Side-chain preferences of an antibody Fv modelled against HPr

HPr is a small phosphocarrier protein of the bacterial sugar phosphotransferase system, and the version considered here comes from Bacillales.

Target sequence: MKEQSVIVQLESGLHARPASEFVSAAQRFSSKISLQVGDKTVDGKSILGILSLAVAKGTQVVVQADGQDEEEAVRALTSILASAQ

The site spans the exposed face of a β-sheet, its adjoining loops and part of the C-terminal helix. The binder is an antibody Fv.

Starting design: VH: EVQLVESGGGLVQPGGSLRLSCAASGFTFDDFQMHWVRQAPGKGLEWVAYIYDDLGAKYYADSVKGRFTISADTSKNTAYLQMNSLRAEDTAVYYCARLGVRRKYIGLDYWGQGTLVTVSS VL: DIQMTQSPSSLSASVGDRVTITCRASQSVGNLLAWYQQKPGKAPKLLIYSYSNLQSGVPSRFSGSRSGTDFTLTISSLQPEDFATYYCQQSKKVPWTFGQGTKVEIK

Here is the predicted structure of the unmutated complex.
Amino acid sequence: MKEQSVIVQLESGLHARPASEFVSAAQRFSSKISLQVGDKTVDGKSILGILSLAVAKGTQVVVQADGQDEEEAVRALTSILASAQ
Amino acid sequence: EVQLVESGGGLVQPGGSLRLSCAASGFTFDDFQMHWVRQAPGKGLEWVAYIYDDLGAKYYADSVKGRFTISADTSKNTAYLQMNSLRAEDTAVYYCARLGVRRKYIGLDYWGQGTLVTVSS
Amino acid sequence: DIQMTQSPSSLSASVGDRVTITCRASQSVGNLLAWYQQKPGKAPKLLIYSYSNLQSGVPSRFSGSRSGTDFTLTISSLQPEDFATYYCQQSKKVPWTFGQGTKVEIK
């Protein structure tokens, strides 16, 4: 399992289109993907899960991946969250 | 051994500029979030800014946004804080600190010794 | 912004005393709460992360606990080297914010 913390830079956080884009990117990896905010953890491949976290710009999150492509997954997904959009 | 050394502090007039450096040793700093935290004389701690150079990410406290610029030089393993349009309320000891990377656990685990910035006529 | 309110702002204690310091967040920070110790003229030192986990090298007399948005740092038996100022800090959302500090003085 690989994990990486990141402060979300997305202007709208993980709402609407950014949430859909994150989920779509996560679904391309074979690893199990989780997103954690504090003590809440959701399935990173679930749009309903991601929206339930109500992640805003500036929130500290942890991306977790467990599987054959776990390192690539963590790198790609944290890069999406750290992008200034 | 992990070390952080700040430099570049000094006395400057209001409206002036200073550039602080944070030289890191014992680790590759662009793999970590690097933070600046300041402390006015006799006062508490105030978070200023961070950089995560590997991801190209930066964020500033509202009190310094537009006046301070954080940057990094990976070849020198050094972070910088460019401070422009300085005000008296920017007078403080400036610390650089590293965000510790552990599974599910996060804190500023290493700090430099600090560098004093005094903004006074 | 998330405000962190510490109490007390100062206290006097003797070596061997049990000391508690509280920190209240203005909104939920989950487990993203750290405690720092600062001695005069020195940089802060991380004691506890994720509200209850001791940083490597920190003595077991330090402990942290949480009830909702209220966090407590406890020193079970105060030692001479523990006289310092203690800060809580939330890392849930930028700007990261610190409590105003609690100064622990020798009686």
């Amino acid at each position: 399992m690989k994990e990486q913390s990141v402060i979300v830079q997305l202007e709208s956080g993980l709402h609407a289109r950014p949430a859909s884009e994150f989920v779509s990117a996560a679904q391309r990896f074979s690893s199990k993907i989780s997103l954690q905010v504090g003590d809440k953890t959701v399935d990173g491949k679930s749009i309903l899960g991601i929206l339930s976290l109500a992640v805003a710009k500036g929130t500290q999150v942890v991306v977790q991946a467990d599987g054959q492509d776990e390192e690539e997954a963590v790198r790609a997904l944290t890069s999406i969250l750290a992008s200034a959009q | 051994e992990v070390q952080l050394v700040e430099s570049g502090g000094g006395l400057v007039q209001p409206g002036g500029s200073l550039r602080l450096s944070c030289a890191a040793s014992g680790f590759t700093f662009d793999d970590f979030q690097m933070h600046w935290v300041r402390q006015a004389p006799g006062k508490g701690l105030e978070w200023v800014a961070y950089i995560y150079d590997d991801l190209g990410a930066k964020y500033y406290a509202d009190s310094v946004k537009g006046r301070f610029t954080i940057s990094a030089d990976t070849s020198k393993n050094t972070a910088y804080l460019q401070m422009n349009s300085l005000r008296a309320e920017d007078t403080a000891v400036y610390y650089c600190a590293r965000l510790g990377v552990r599974r599910k656990y996060i804190g500023l685990d290493y700090w430099g010794q600090g560098t004093l910035v005094t903004v006074s006529s | 912004d998330i405000q962190m309110t510490q109490s007390p702002s100062s206290l006097s204690a003797s070596v061997g005393d049990r000391v508690t310091i509280t920190c209240r967040a203005s909104q939920s920070v989950g487990n993203l709460l750290a405690w720092y110790q600062q001695k005069p003229g020195k940089a802060p030192k991380l004691l506890i992360y994720s509200y209850s986990n001791l940083q490597s090298g920190v003595p077991s007399r330090f402990s942290g606990s949480r009830s909702g948005t209220d966090f407590t740092l406890t020193i079970s038996s105060l030692q001479p080297e523990d006289f310092a100022t203690y800060y809580c800090q939330q890392s849930k959302k930028v700007p990261w914010t610190f409590g105003q500090g609690t100064k622990v003085e020798i009686k």

Numbering is sequential along each chain and follows no antibody scheme. Binder residues are marked heavy or light, and all others belong to the target. Every structure here is computed, and every verdict on binding is a prediction drawn from a modelled interface, with nothing measured. Each design is compared with the incumbent, the best design so far, which is initially the starting Fv.

Design 1. Heavy Y52D with light G30W and N31S leaves predicted binding about the same, and the incumbent stays. In CDR-H2, the short aspartate gives up the tyrosine's packing and hydrogen bond with Gln4. In CDR-L1, the tryptophan covers Val37, Gly38 and Thr59, while the serine exchanges contact with Gly38 for a hydrogen bond to Asp39. Gains and losses may cancel.

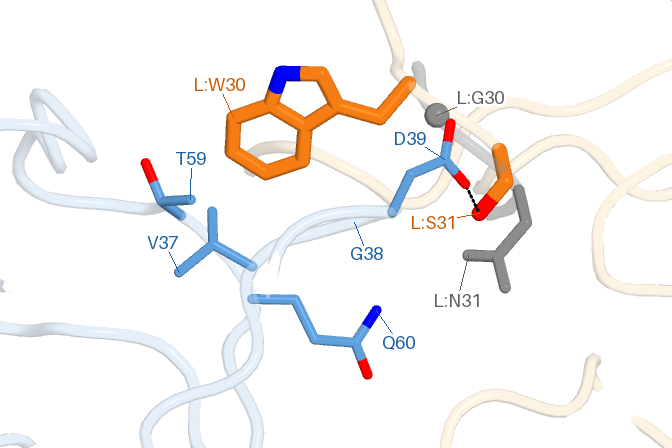
Light G30W and N31S near Val37, Gly38, Asp39 and Thr59, with old side chains in gray, new ones in orange and target residues in blue. Only one of the repeated predictions is pictured each time, with dashes for its possible hydrogen bonds; the description keeps to bonds found in a majority of the models.

Design 2. Heavy Y52T and L55K together are predicted to diminish binding sharply. The incumbent's heavy Tyr52 engages Gln4, and heavy Leu55 rests on Thr78 and Ala82 of the helix. The variant cannot be placed reliably, so it is only an inference that a charged lysine suits this largely nonpolar patch poorly.

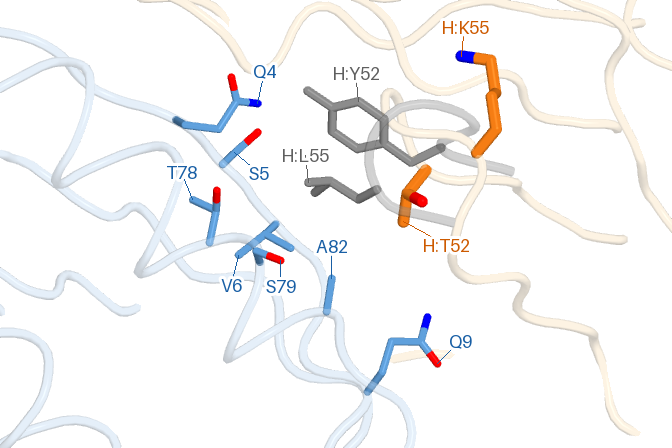
Heavy L55K and Y52T laid onto the earlier pose, beside Gln4, Thr78 and Ala82.

Design 3. With heavy A57F and light K93L, the Fv ranks far lower. In the incumbent, heavy Ala57 lies against Gln9, and light Lys93 of CDR-L3 against Gly58. A phenyl ring may crowd the space that a methyl group fills, although no dependable pose is available to show this.

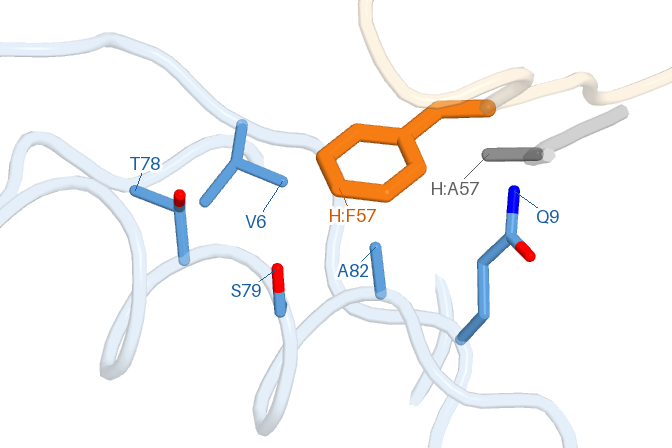
Heavy A57F with Val6, Gln9, Thr78 and Ala82.

Design 4. Heavy Q33H and R103H with light N31L come out behind in the prediction. The substitutions replace CDR-H1's contact with Ile7, a CDR-H3 arginine that touches Glu3 and hydrogen-bonds to the Met1 backbone, and an asparagine lying on Gly38. The new binding mode is uncertain, leaving the cause open.

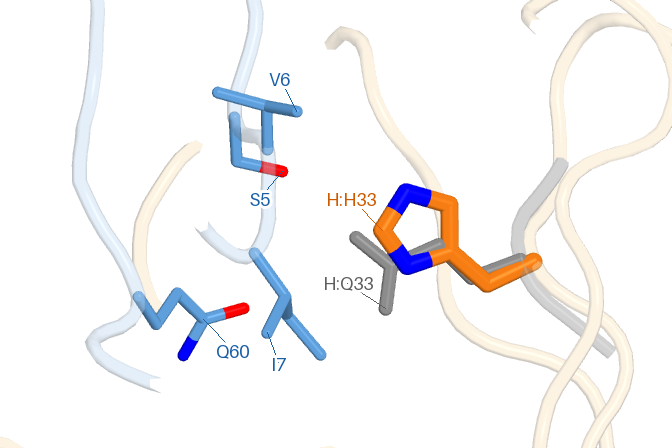
Heavy Q33H with Ser5, Val6, Ile7 and Gln60.

Design 5. Combining heavy R103Y with light V94S gives what is expected to be a much weaker binder. The incumbent's light Val94, in CDR-L3, sits against Ile7 and Gly58. Serine offers less nonpolar surface there, and tyrosine removes the positive charge near Glu3. Either could matter, as the model settles on no convincing pose.

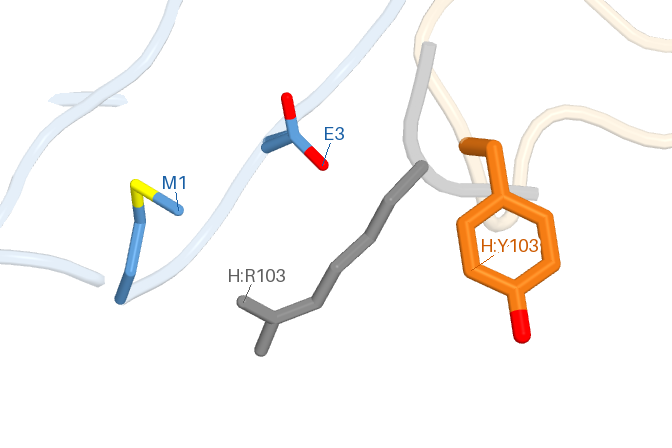
Heavy R103Y laid onto the earlier pose, beside Met1 and Glu3.

Design 6. Heavy V101T and light K92L are predicted to boost binding, and this design becomes the incumbent. The CDR-H3 threonine grazes Glu3, Gln4 and Ser5, where valine made no lasting contact. Light Leu92 keeps the backbone hydrogen bond to Gln60 but leaves Val37. Heavy Gln33 gains a hydrogen bond to Gln60, while heavy Lys58 loses one to Gln9. These modest shifts do not clearly account for the gain.

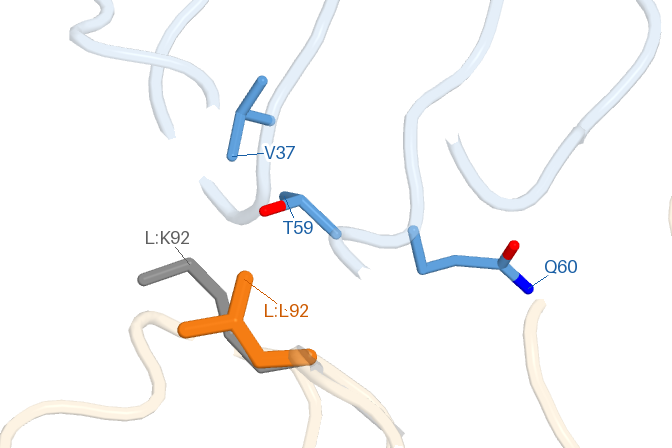
Light K92L with Val37, Thr59 and Gln60.

Design 7. The pair heavy Q33L and L55N falls far behind in the prediction. Leucine cannot reproduce the glutamine's hydrogen bond to Gln60, and asparagine puts a polar amide where heavy Leu55 covers Thr78, Ser79 and Ala82. Both mismatches are plausible causes, but the variant lacks a trustworthy pose.

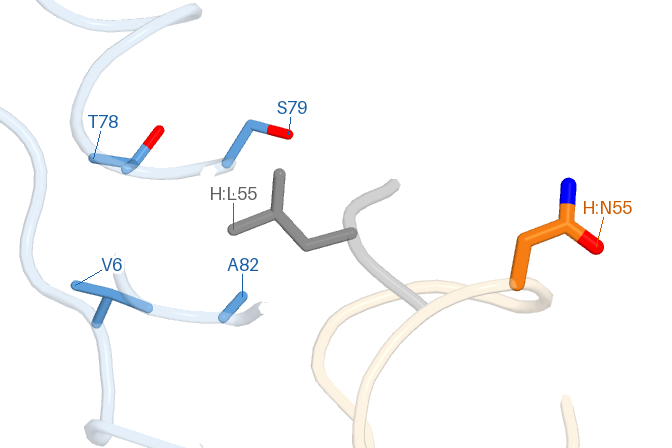
Heavy L55N laid onto the earlier pose, beside Val6, Thr78, Ser79 and Ala82.

Design 8. Heavy L55I with R103Q ranks level with the incumbent, which is retained. Isoleucine holds Thr78 and Ser79 but not Ala82, and heavy Gln103 bonds to Glu3 through its backbone. Heavy Asp54 gains a salt bridge to Arg75, while heavy Gln33 moves from Ile7 and Gln60 to the Ser5 backbone. A branched hydrophobe of leucine's size appears acceptable against the helix.

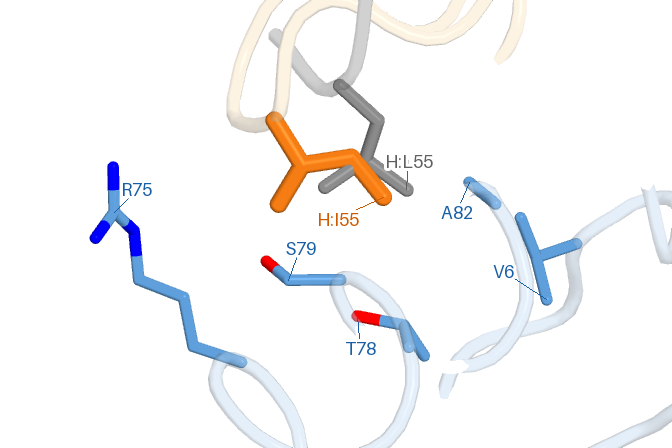
Heavy L55I with Arg75, Thr78, Ser79 and Ala82.

Design 9. Three CDR-H2 substitutions, heavy Y50R, L55V and A57L, are predicted to diminish binding greatly. In the incumbent, heavy Tyr50 covers Ile7 and hydrogen-bonds to Gln9. The variant puts a charge beside that isoleucine, shortens the side chain facing the helix and adds bulk near Gln9. With its placement unresolved, none can be singled out.

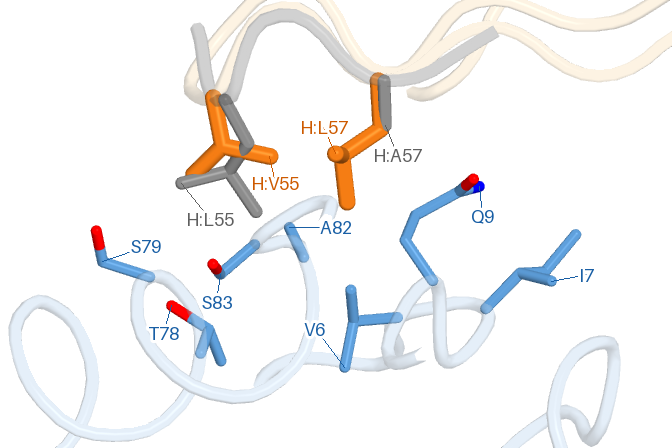
Heavy L55V and A57L laid onto the earlier pose, beside Ile7, Gln9, Thr78 and Ala82.

Design 10. An Fv carrying heavy Q33I, R103H and I106W ranks far lower. Isoleucine forfeits the amide that bonds to Gln60, whereas the two replaced CDR-H3 residues make little or no target contact. Lost hydrogen bonding or crowding by the tryptophan could be responsible, though the docking is too uncertain to tell.

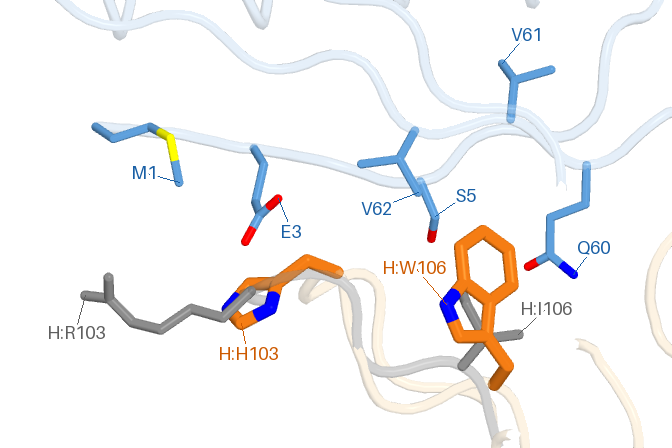
Heavy I106W and R103H with Glu3, Ser5, Gln60 and Val62.

Design 11. Heavy L99Q with light G30L and W96F comes out ahead in the prediction and takes over as incumbent. Heavy Gln99, in CDR-H3, hydrogen-bonds to Gln60 as heavy Gln33 lets go of it. Light Leu30 covers Val37 and Gly38, beyond glycine's reach, and light Phe96 keeps Ile7 while adding Gln60. Heavy Tyr59 also gains contacts from Ile7 to Gln9. Better matching of polar and nonpolar surfaces is a likely reason, with credit belonging to the set.

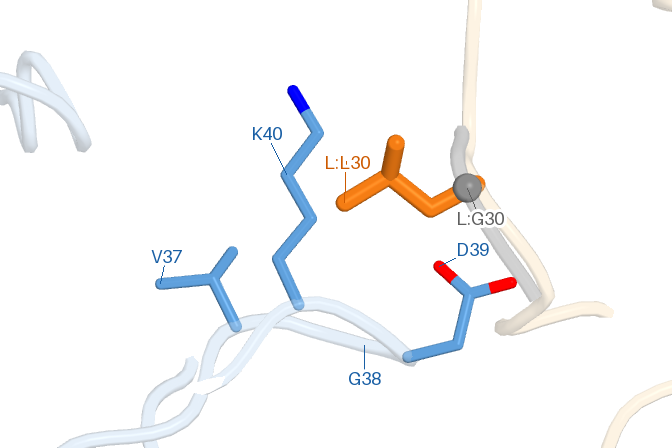
Light G30L with Val37, Gly38, Asp39 and Lys40.

Design 12. Light L30Q and V94K yield a binder expected to be far weaker. The glutamine still touches Val37 and Gly38 and adds Lys40. The lysine preserves the backbone hydrogen bond to Gly58 but loses Ile7. That lost hydrophobic contact is the more visible suspect, although the greater polarity at light position 30 may contribute.

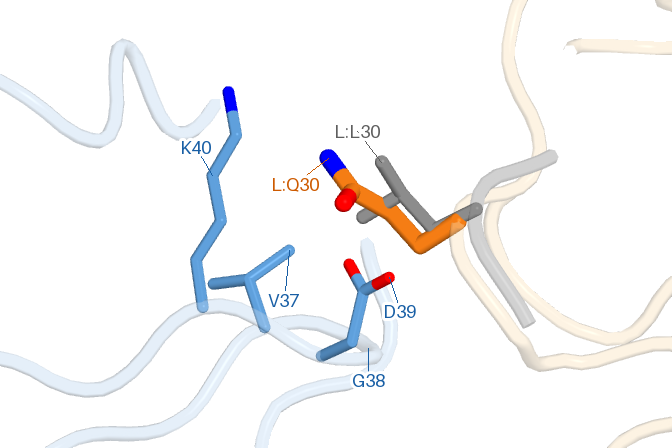
Light L30Q with Val37, Gly38, Asp39 and Lys40.

Design 13. Light L30R and N31S make no appreciable difference to predicted binding, so the incumbent stands. Arginine leaves Gly38, but it stays on Val37 and hydrogen-bonds to the Leu53 backbone. Serine, like asparagine, bonds to the Asp39 backbone. This loop seems to accommodate alternatives that preserve its main contacts.

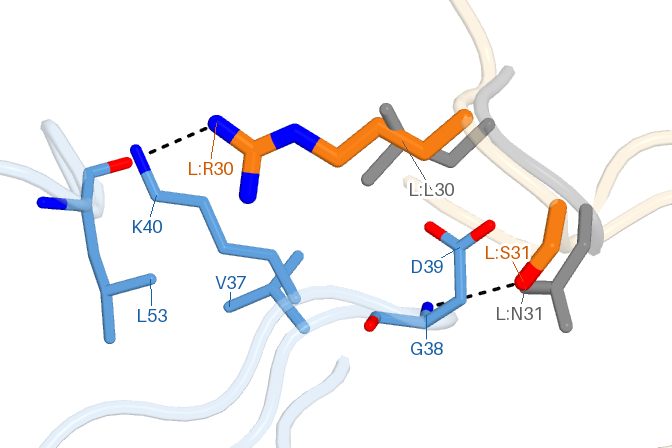
Light L30R and N31S with Val37, Gly38, Asp39 and Leu53.

Design 14. With heavy L55Y and light V94N, the design ranks much lower. The tyrosine trades Val6 and Ala82 for Gln4 and Ser79, and heavy Tyr59 loses hydrogen bonds to the Val8 and Gly58 backbones. The asparagine, like lysine before it, keeps Gly58 but loses Ile7, suggesting that the backbone bond cannot stand in for valine's nonpolar packing.

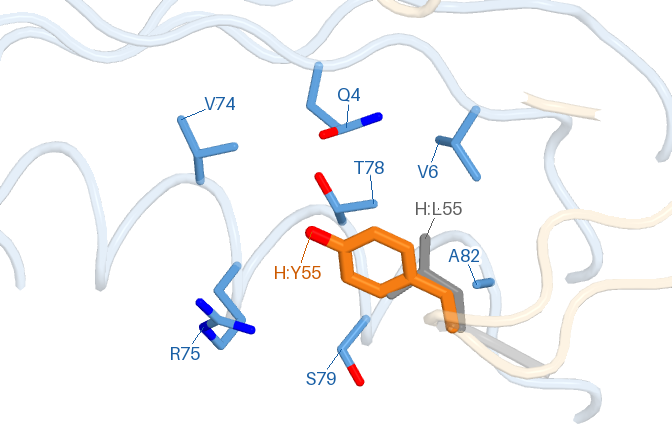
Heavy L55Y with Gln4, Val6, Thr78, Ser79 and Ala82.

Design 15. Heavy Y50V and R102W with light L30A are predicted to diminish binding severely. Contact thins at all three positions: valine hardly reaches Ile7, the CDR-H3 tryptophan only brushes Glu3, and alanine loses Val37. Heavy Tyr52 shifts from Gln4 to Ile7 and Gln60, apparently without making up the deficit.

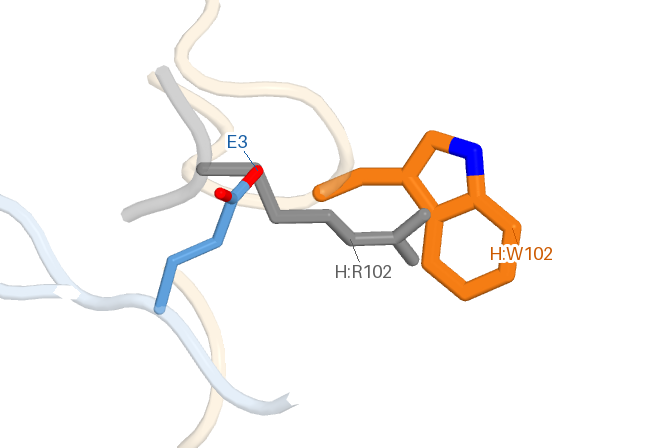
Heavy R102W beside Glu3.

Design 16. Heavy Y50M and L55M with light S91Y come out behind in the prediction. Heavy Met50 still lies on Ile7, and light Tyr91 in CDR-L3 retains the backbone bond to Gln60. However, the pose shifts, and heavy Met55 loses leucine's hold on Val6, Thr78 and Ala82. Hydrophobicity alone may not secure the helix contact, although any of the three could drive the movement.

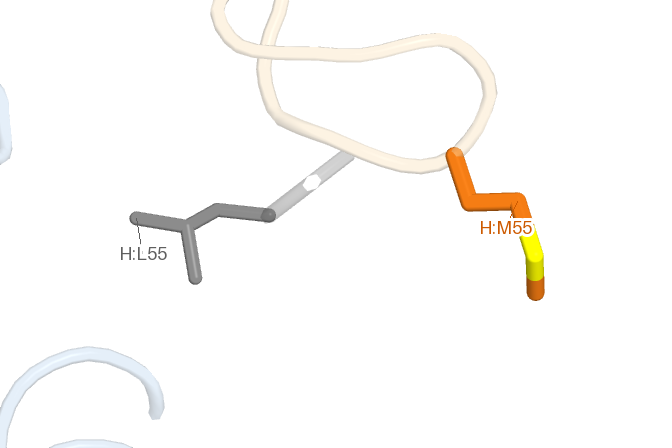
Heavy L55M with the old binder laid onto the new pose, where no target residue is near enough to be drawn.

Design 17. The combination of heavy D53A and T101R ranks higher and becomes the incumbent. Neither aspartate nor alanine at heavy position 53 makes steady target contact. The arginine merely grazes Gln4, whereas threonine packed against it and shared a backbone hydrogen bond with Ser5. The contacts do not explain the improvement; a more positive charge facing an acidic target is one untested possibility.

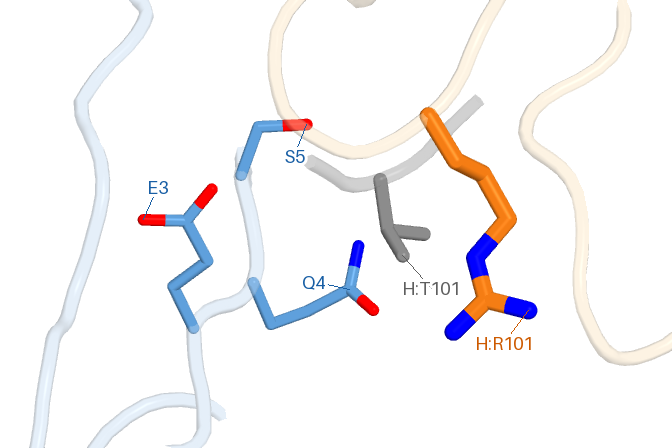
Heavy T101R with Glu3, Gln4 and Ser5.

Design 18. Heavy Y50D and Y105N with light F96H are expected to give a weaker binder, and the incumbent remains. The aspartate and histidine only skim Ile7, which tyrosine and phenylalanine covered. The CDR-H3 asparagine loses heavy Tyr105's contacts with Ser5, Gln60 and Val62. Smaller, more polar side chains probably leave too much of the sheet uncovered.

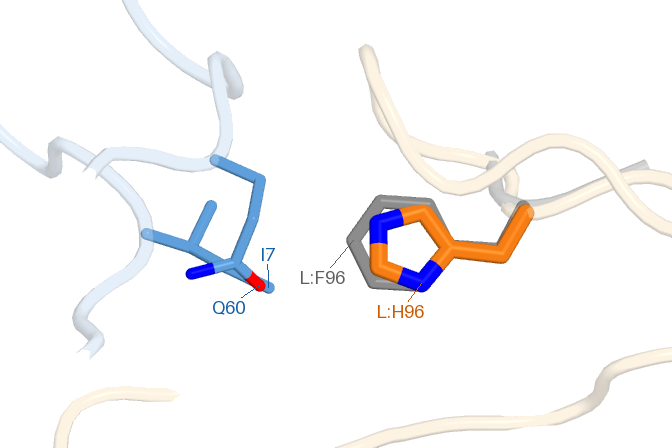
Light F96H with Ile7 and Gln60.

Design 17 is the best overall, ranking far above the start with a confidently predicted interface. It carries heavy D53A, L99Q and V101R (by way of threonine), and light G30L, K92L and W96F.

Final design: VH: EVQLVESGGGLVQPGGSLRLSCAASGFTFDDFQMHWVRQAPGKGLEWVAYIYADLGAKYYADSVKGRFTISADTSKNTAYLQMNSLRAEDTAVYYCARQGRRRKYIGLDYWGQGTLVTVSS VL: DIQMTQSPSSLSASVGDRVTITCRASQSVLNLLAWYQQKPGKAPKLLIYSYSNLQSGVPSRFSGSRSGTDFTLTISSLQPEDFATYYCQQSLKVPFTFGQGTKVEIK

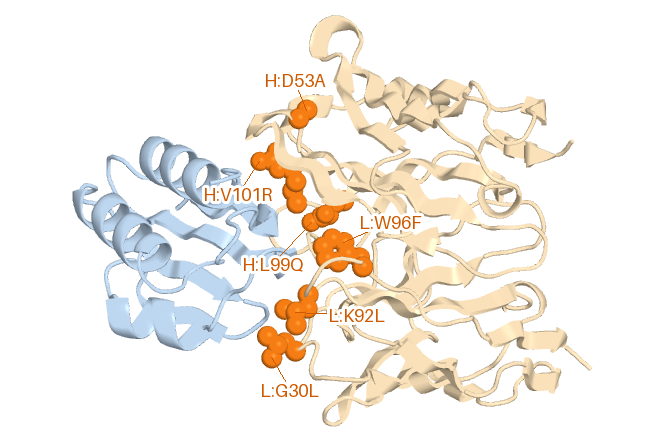
The final complex, with the target in pale blue, the binder in pale orange and side chains that differ from the start as orange spheres.

Because every design changes several positions, the preferences of this target are inferences from combinations. The predictions favor a nonpolar and aromatic cover over Ile7, supplied by heavy Tyr50 and Tyr59 with light Val94 and Phe96, and extended toward Val62 by heavy Tyr105. They also favor leucine or isoleucine at heavy 55 against the helix, and a small residue at heavy 57 beside Gln9. At light 30, a side chain large enough to reach Val37 appears useful, with leucine in the best design.

Around this core, the modelled interface relies on polar partners: heavy Gln33 for Ser5, heavy Gln99 for Gln60, and light Asn31 (or serine) and framework Arg66 for Asp39. The CDR-L3 backbone supplies hydrogen bonds to Gly58 and Gln60. The predictions disfavor designs that put polar or charged residues at light 94, replace heavy Tyr50 or Gln33, enlarge heavy Ala57, or depart from a leucine-like size and shape at heavy 55.